Scientist: The target is the regulatory protein RecX from Oceanospirillales, or possibly one domain of it, and the binder is an 83-residue minibinder.

Target: MKKKLKPDPLDRSDLINRATALLGRRDYSRQELWRKLSPLAESTETLNEVLDYLATLGWQSDQRFTSQLVNSLVRRGRGPLRISRDLSGKGIDQSMAEEAIGQTDEISWYEAARAEAVKKLRTLKLPLSEARPKLYRFLLYRGFTPDIIQSVLQDPVLSGEEDTA

Starting binder: GLSDAEFLIEFLKLEIKYGPDPGEDAFYDLADEADIPPDRAFRQFAEFQRIMDYDDLEIKAKLAEEIFGVPKDEFKKKVRKMQ

This is the structural model for those sequences.
């Protein structure tokens, strides 16, 4: 005879209710939902069946999640290597990630990296010669490619920012 | 330099003091000060994000121990202070 002092593992109906509540707030990747719900689920088999079901209905969509994450990271000044890393960590397959990242052209990546570099340089309060190694690491952490970073570090706009600093 | 465990503990102290935003920049600034190679710091932040994606504190603590070497009780104490 069981006491009701502890919550029982979530069955199929409970998992659907929890997953749809989460999805009502934002899009999630399948892997994100799995990580949140697997400790609570009666079994991983039941959870996988629920996630398949919600994907079939279109309530959960890795493609919609991917588009939203890419847009968010691009707006926040992140580069393609960061976006690829984050999508992989969320369980998004490589072909879907590459398609989504490829919708942004090289000029847009350059301009985003340049904007981030200008903002960072203002906070460093260093001569450009001393700032360049720090800007390189900063843009690498933002996920820009070495080719874009090297081009940005040669952009005359950085010399203008040094002069006003 | 700092061991992985020492680095994560120092970062969690910054998160407690300053909050999560701009926690990513603080992570990388701390990594630079600790002479952690950029490729390693980049991967370590991804692992930290993966750990924090779980809701269950026991699972987070287990992963933090496995990946960074932080004792579970110390990690749980720090994470509770962030809430």
């Amino acid at each position: 005879m069981k006491k009701k002092l502890k919550p029982d593992p979530l069955d199929r109906s409970d998992l659907i209710n929890r997953a749809t509540a989460l999805l009502g707030r934002r899009d999630y990747s399948r892997q994100e939902l799995w990580r949140k719900l697997s400790p609570l689920a009666e079994s991983t088999e039941t959870l996988n069946e629920v996630l398949d079901y919600l994907a079939t209905l279109g309530w959960q969509s890795d493609q919609r999640f991917t588009s939203q994450l890419v847009n968010s990271l691009v707006r926040r000044g992140r580069g393609p290597l960061r976006i690829s890393r984050d999508l992989s960590g969320k369980g998004i397959d490589q072909s879907m990630a590459e398609e989504a990242i490829g919708q942004t052209d090289e000029i847009s990546w350059y301009e985003a990296a340049r904007a981030e570099a200008v903002k960072k340089l203002r906070t460093l309060k260093l001569p450009l010669s001393e700032a360049r190694p720090k800007l390189y690491r900063f843009l690498l952490y933002r996920g820009f490619t070495p080719d874009i970073i090297q081009s940005v570090l040669q952009d005359p706009v950085l010399s203008g920012e040094e002069d006003t600093a | 330099g700092l061991s992985d465990a020492e680095f994560l503990i120092e970062f969690l102290k910054l998160e407690i003091k300053y909050g999560p935003d701009p926690g990513e920049d603080a992570f990388y600034d701390l990594a630079d000060e600790a002479d952690i190679p950029p490729d390693r710091a980049f991967r370590q932040f991804a692992e930290f994000q993966r750990i924090m994606d779980y809701d269950d504190l026991e699972i987070k603590a287990k992963l933090a121990e496995e990946i960074f070497g932080v004792p579970k009780d110390e990690f749980k104490k720090k994470v509770r202070k962030m809430q």

How do they sit together?

Colleague: The binder's second and third helices lie against a largely helical surface rich in arginine and lysine. Its acidic side chains form salt bridges, while its Tyr28, Pro38, Ala41 and Phe42 gather around the target's Tyr141. All structures and outcomes here are computed, with no measured affinities behind them.

Scientist: What happens with binder Asp56 to Ile?

Colleague: The design ranks far lower, with no reliable pose. This loop aspartate only grazes the target's Pro39, so the contacts don't explain the drop.

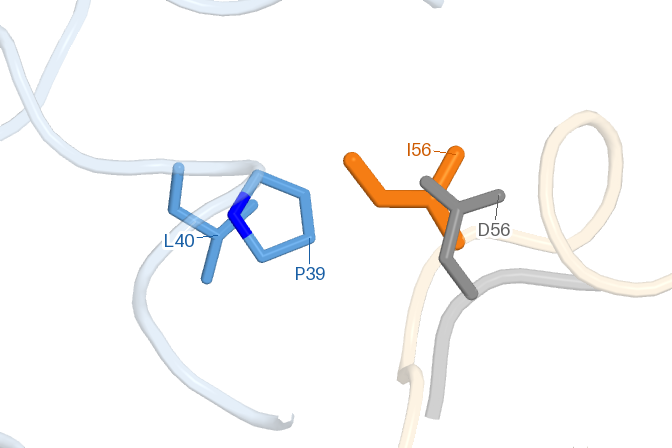
Asp56 to Ile near target Pro39 and Leu40, with the old side chain gray, the new one orange and target residues blue. Only one of the repeated predictions is pictured each time, with dashes for its possible hydrogen bonds; the text counts only contacts that most of the models share.

Scientist: And Asp25 to Gly, in the second helix?

Colleague: It scores far below the starting design. Asp25 forms a salt bridge with target Arg142, and without it no convincing pose emerges. Glycine removes the charge and may also loosen the helix.

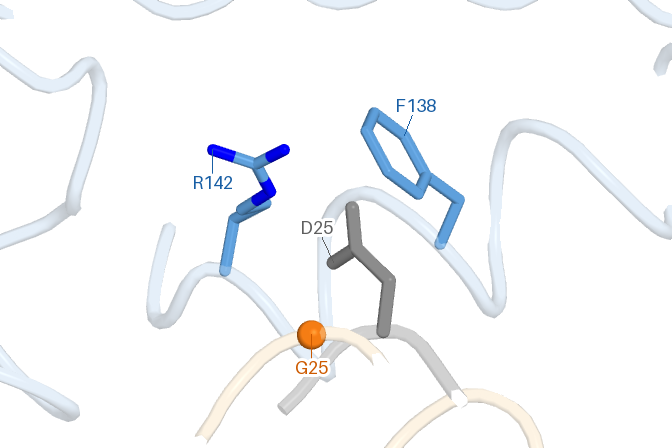
Asp25 to Gly near target Phe138 and Arg142.

Scientist: What about Asp55 to Gln?

Colleague: The ranking is about the same. This loop residue trades a salt bridge with target Lys36 for packing against Lys36 and Leu40, and the pose shifts. The bridge seems replaceable.

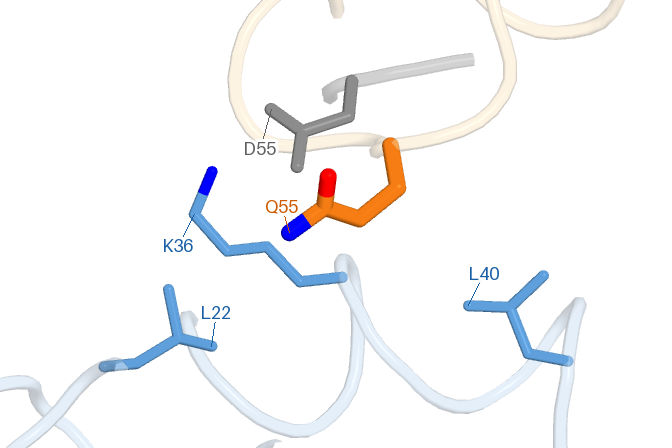
Asp55 to Gln near target Leu22, Lys36 and Leu40.

Scientist: How does Tyr28 to Lys fare, in the second helix?

Colleague: It is predicted to bind much more weakly, and its placement is uncertain. The tyrosine hydrogen-bonds to target Arg85 and rests against Tyr141. Lysine removes the ring and brings positive charge to a positive surface, and either could hurt.

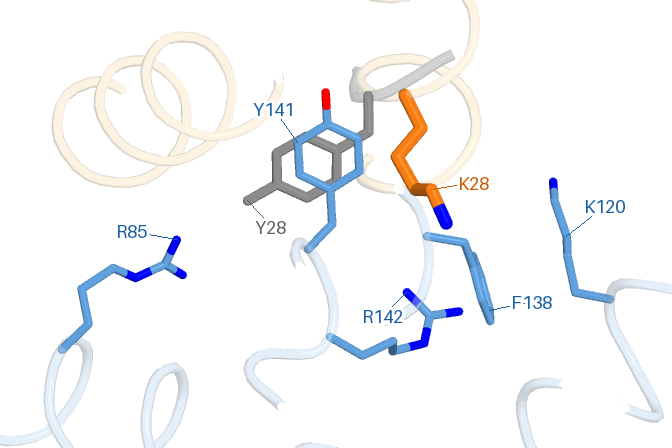
Tyr28 to Lys, laid onto the earlier pose, near target Arg85, Lys120, Phe138, Tyr141 and Arg142.

Scientist: Phe42 to Asp, in the third helix?

Colleague: That ranks far lower, without a dependable pose. Phe42 packs against target Arg82, Arg85 and Tyr141, and its backbone hydrogen-bonds to Arg85. Even among arginines, a small acid apparently cannot replace a broad nonpolar ring.

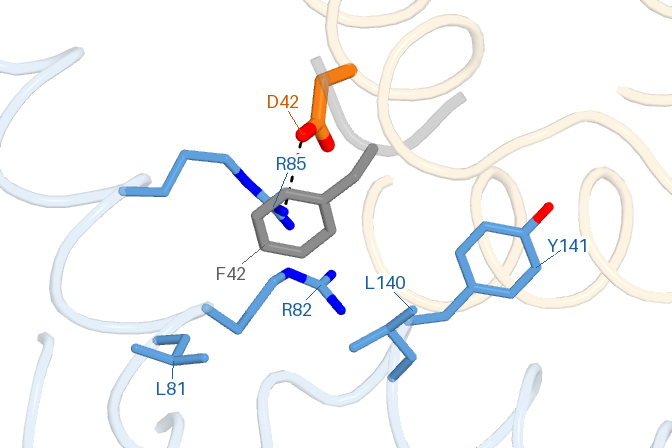
Phe42 to Asp near target Leu81, Arg82, Arg85, Leu140 and Tyr141.

Scientist: What does Asp53 to Gly do?

Colleague: It scores about level with the start. This third-helix aspartate pairs with target Lys90 but also lies near the like-charged Glu32. Glycine makes no lasting contact and the pose shifts, so losing an attraction and a repulsion may roughly cancel.

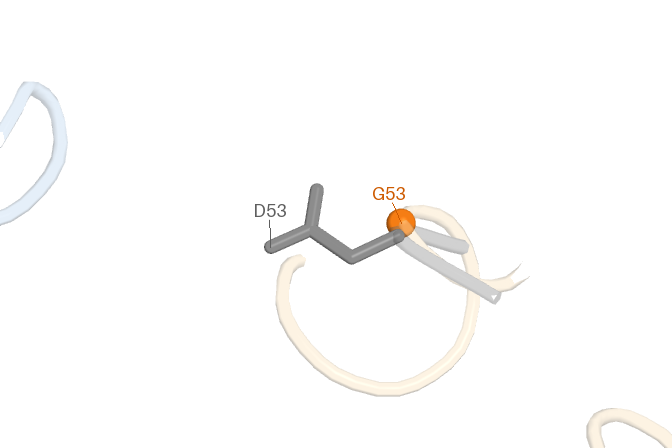
Asp53 to Gly, with the old binder laid onto the new pose and no target residue close enough to draw.

Scientist: And Tyr28 to Arg?

Colleague: This is expected to be a much weaker binder. No trustworthy pose replaces the one in which tyrosine meets target Arg85 and Tyr141. Arginine's flat tip can stack on rings, but its charge probably suits this patch no better than lysine's.

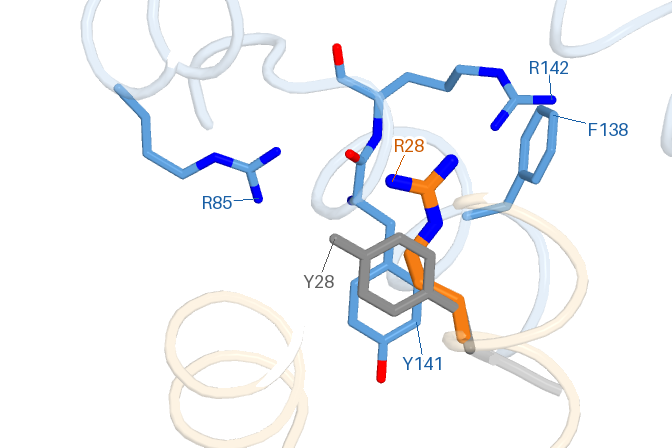
Tyr28 to Arg, laid onto the earlier pose, near target Arg85, Phe138, Tyr141 and Arg142.

Scientist: What about Asp39 to Met, in the third helix?

Colleague: It ranks higher and becomes the current lead. Aspartate has no stable contact, whereas methionine reaches target Leu81, a plausible hydrophobic gain. The pose also shifts, with binder Asp25 gaining a salt bridge to target Arg78 and Tyr28 leaving target Tyr141, so the benefit may not be purely local.

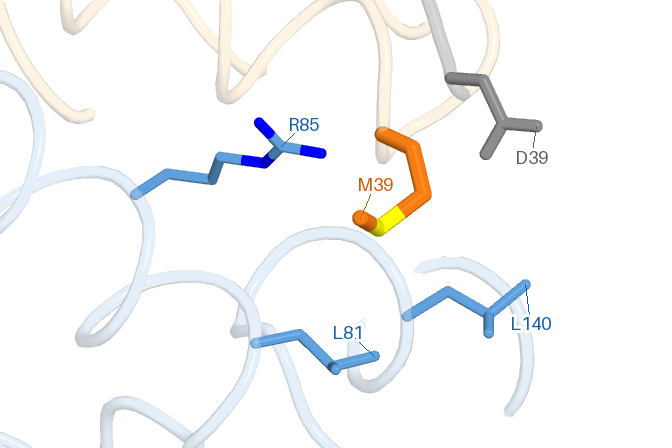
Asp39 to Met near target Leu81, Arg85 and Leu140.

Scientist: With Met39 in place, how does Phe45 to Asp compare?

Colleague: It scores below the current lead. This third-helix phenylalanine only brushes target Asp86, and the aspartate only brushes Arg82. Binder Met39 loses its contact with Leu81, so the ring may help hold the neighbouring packing in place.

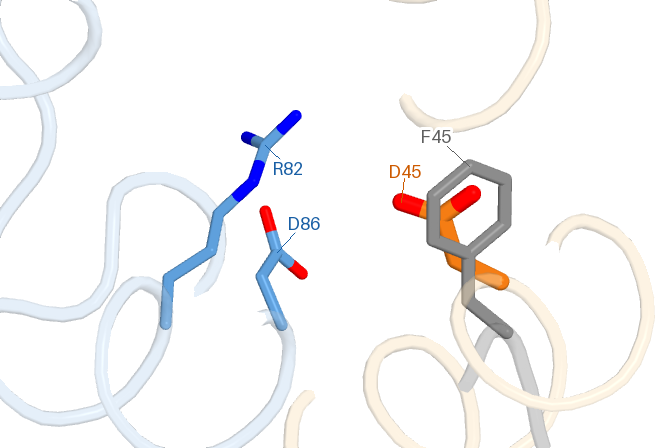
Phe45 to Asp near target Arg82 and Asp86.

Scientist: Tyr54 to Asn, in the loop after that helix?

Colleague: The design is predicted to bind far more weakly. Tyrosine lies against target Arg35, while the shorter asparagine finds no steady partner. Binder Met39 and Phe42 also lose touch with target Leu81, suggesting that this ring helps seat the wider interface.

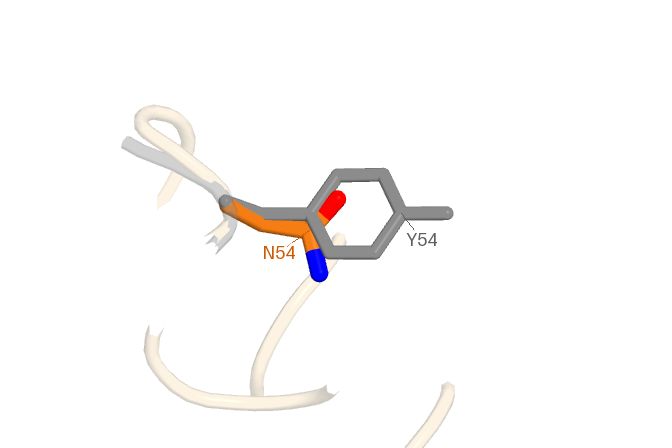
Tyr54 to Asn, with the old binder laid onto the new pose and no target residue close enough to draw.

Scientist: How about Pro38 to Phe?

Colleague: That ranks lower. Both residues pack against target Leu140 and Tyr141 from the third helix, so the extra bulk finds no new partner. Nearby contacts rearrange, with binder Asp32 losing its packing on Tyr141 and Asp35 its salt bridge to Arg137. Compact proline may simply fit better.

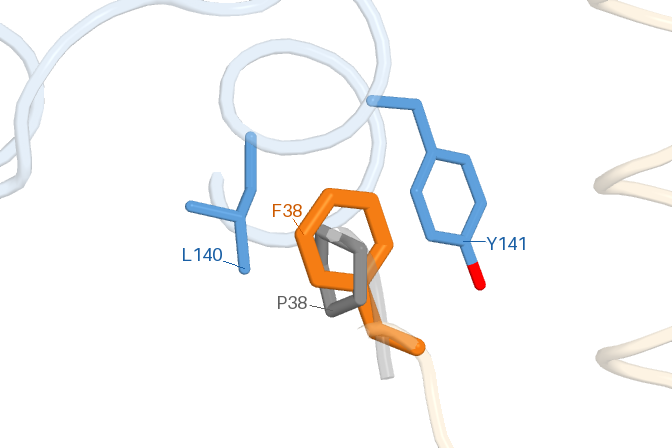
Pro38 to Phe near target Leu140 and Tyr141.

Scientist: And Tyr28 to Phe?

Colleague: It is predicted to bind more tightly, and takes over as the current lead. In the Met39 design, tyrosine packs against target Arg82, and phenylalanine keeps that contact while adding Tyr141. Dropping the hydroxyl may let the ring settle more comfortably between them.

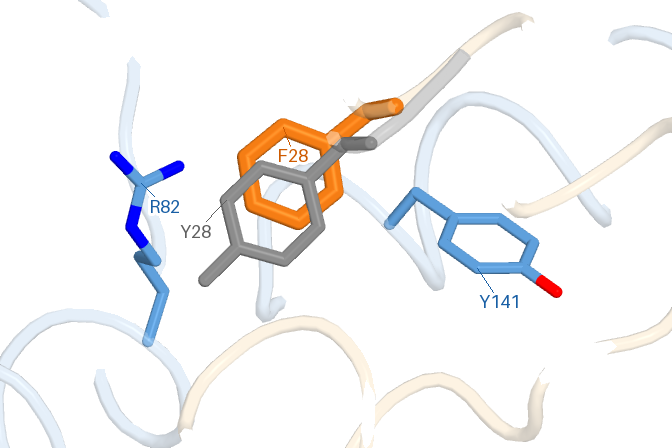
Tyr28 to Phe near target Arg82 and Tyr141.

Scientist: Carrying Met39 and Phe28 forward, what does Asp53 to Glu give?

Colleague: The ranking hardly moves. Glutamate keeps the salt bridge to target Lys90 and adds one to Arg35, but loses a backbone hydrogen bond to Lys36 and remains near Glu32. As with glycine, the position seems tolerant.

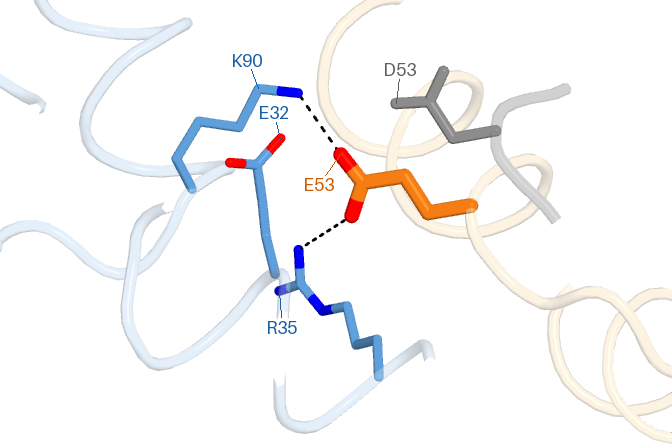
Asp53 to Glu near target Glu32, Arg35 and Lys90.

Scientist: Asp25 to Glu?

Colleague: It scores about even with the current lead. The salt bridge to target Arg142 survives. Taken with the glycine result, this suggests that having an acid matters more than its length.

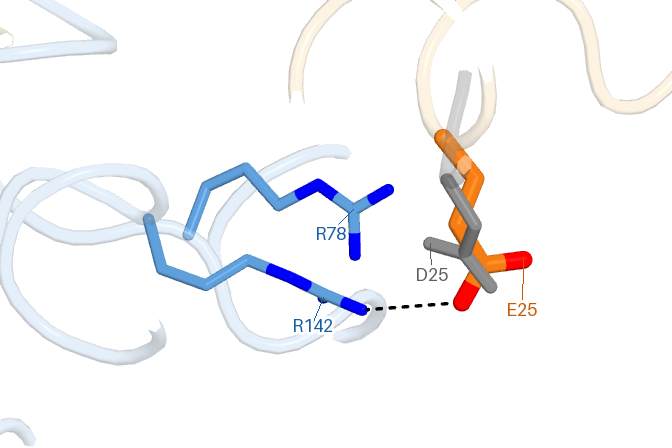
Asp25 to Glu near target Arg78 and Arg142.

Scientist: What comes of Arg43 to His, in the third helix?

Colleague: Predicted binding is essentially unchanged. Arginine packs against target Arg85 despite their like charges, while histidine scarcely reaches it. Reduced repulsion may offset the lost packing.

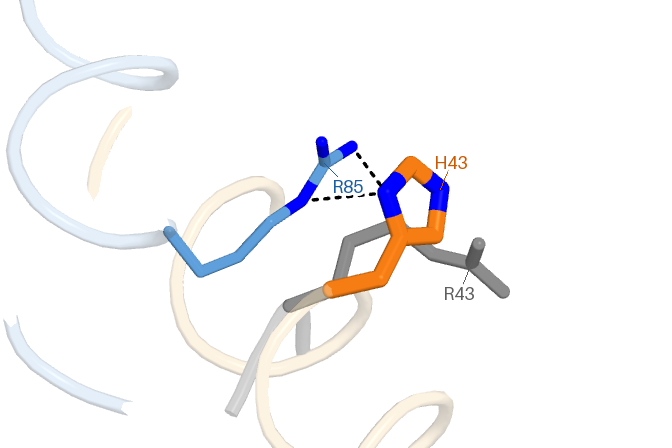
Arg43 to His near target Arg85.

Scientist: And Ala31 to Met, in the second helix?

Colleague: This design ranks about the same. Both side chains only skim target Tyr141, so the extra length seems to go unused.

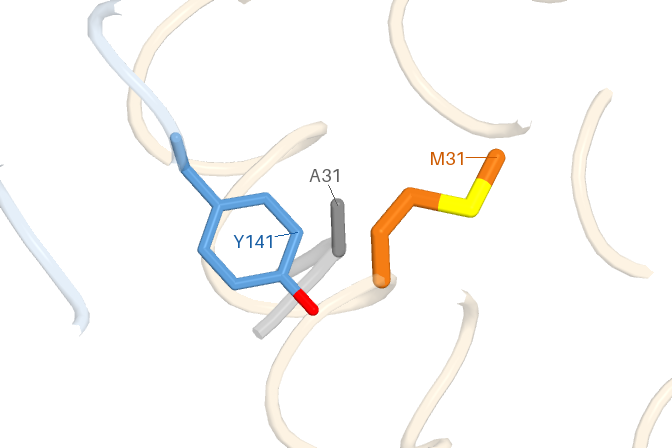
Ala31 to Met near target Tyr141.

Scientist: What about Phe28 to Arg?

Colleague: It scores far below the current lead. The ring packs against target Arg82 and Tyr141, whereas arginine yields no credible pose. Positive charge in place of the ring again appears unwelcome.

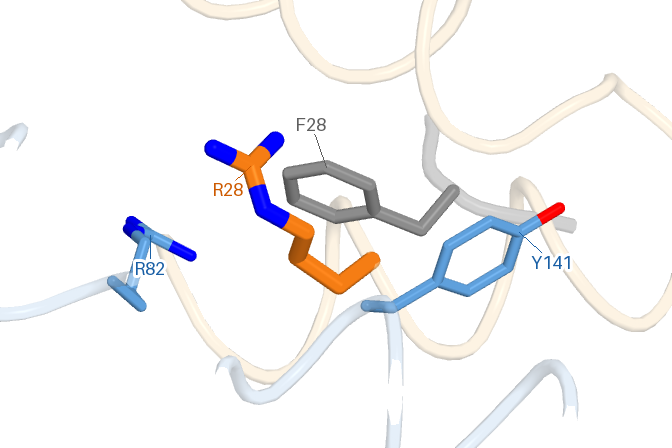
Phe28 to Arg near target Arg82 and Tyr141.

Scientist: How does Ala41 to Val do, in the third helix?

Colleague: It is expected to be a much stronger binder and becomes the current lead. Both residues pack against target Tyr141, but valine's branched side chain may fill the space more snugly. Elsewhere, binder Asp21 gains salt bridges to target Arg76 and Arg78, and Asp25 packs against Phe138. Some contacts go, including Phe28's with target Arg82, so the gain may reflect a broader reseating.

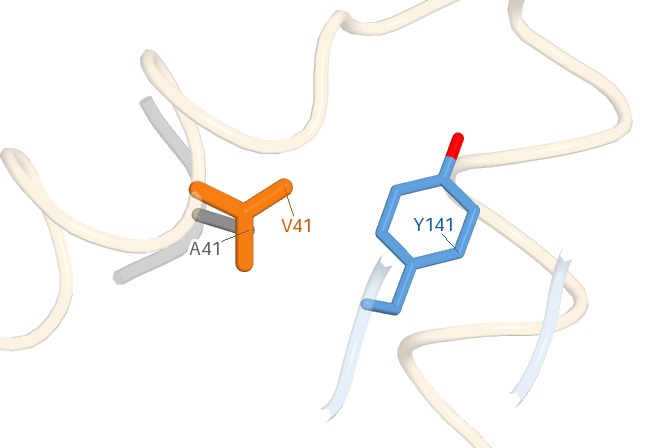
Ala41 to Val near target Tyr141.

Scientist: Which design is best overall?

Colleague: The one carrying the substitutions Asp39 to Met, Tyr28 to Phe and Ala41 to Val. It ranks far higher than the start, and its interface is predicted with confidence.

Final binder: GLSDAEFLIEFLKLEIKYGPDPGEDAFFDLADEADIPPMRVFRQFAEFQRIMDYDDLEIKAKLAEEIFGVPKDEFKKKVRKMQ

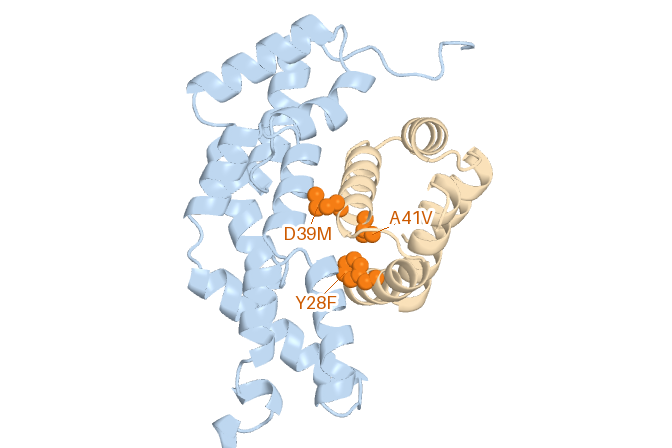
The final complex, with the target pale blue, the binder pale orange and side chains that differ from the start as orange spheres.

Scientist: So what does this target want from a binder?

Colleague: The predictions favor close nonpolar packing around the target's Tyr141. On the binder, that means phenylalanine at 28 and 42, a compact proline at 38 and valine at 41. They also favor keeping Phe45 against target Arg82 and Tyr54 against target Arg35. Methionine ranks above aspartate at 39, though it makes no steady contact in the final model.

Around that core, acidic binder residues meet the target's positive charges: Asp21 with Arg76 and Arg78, Glu24 with Arg78 and Arg82, Asp25 with Arg142, Asp29 with Lys120, and Asp32 with Arg137. Of these, only position 25 is varied, and either acid serves there. Binder positions 31, 43, 53 and 55 tolerate the substitutions tried.

The predictions argue against positive charge at 28, glycine at 25, a bulky ring at 38, isoleucine at 56, and small polar residues in place of the rings at 42, 45 and 54. Even on this positive surface, they favor keeping those rings, with acids arranged around them.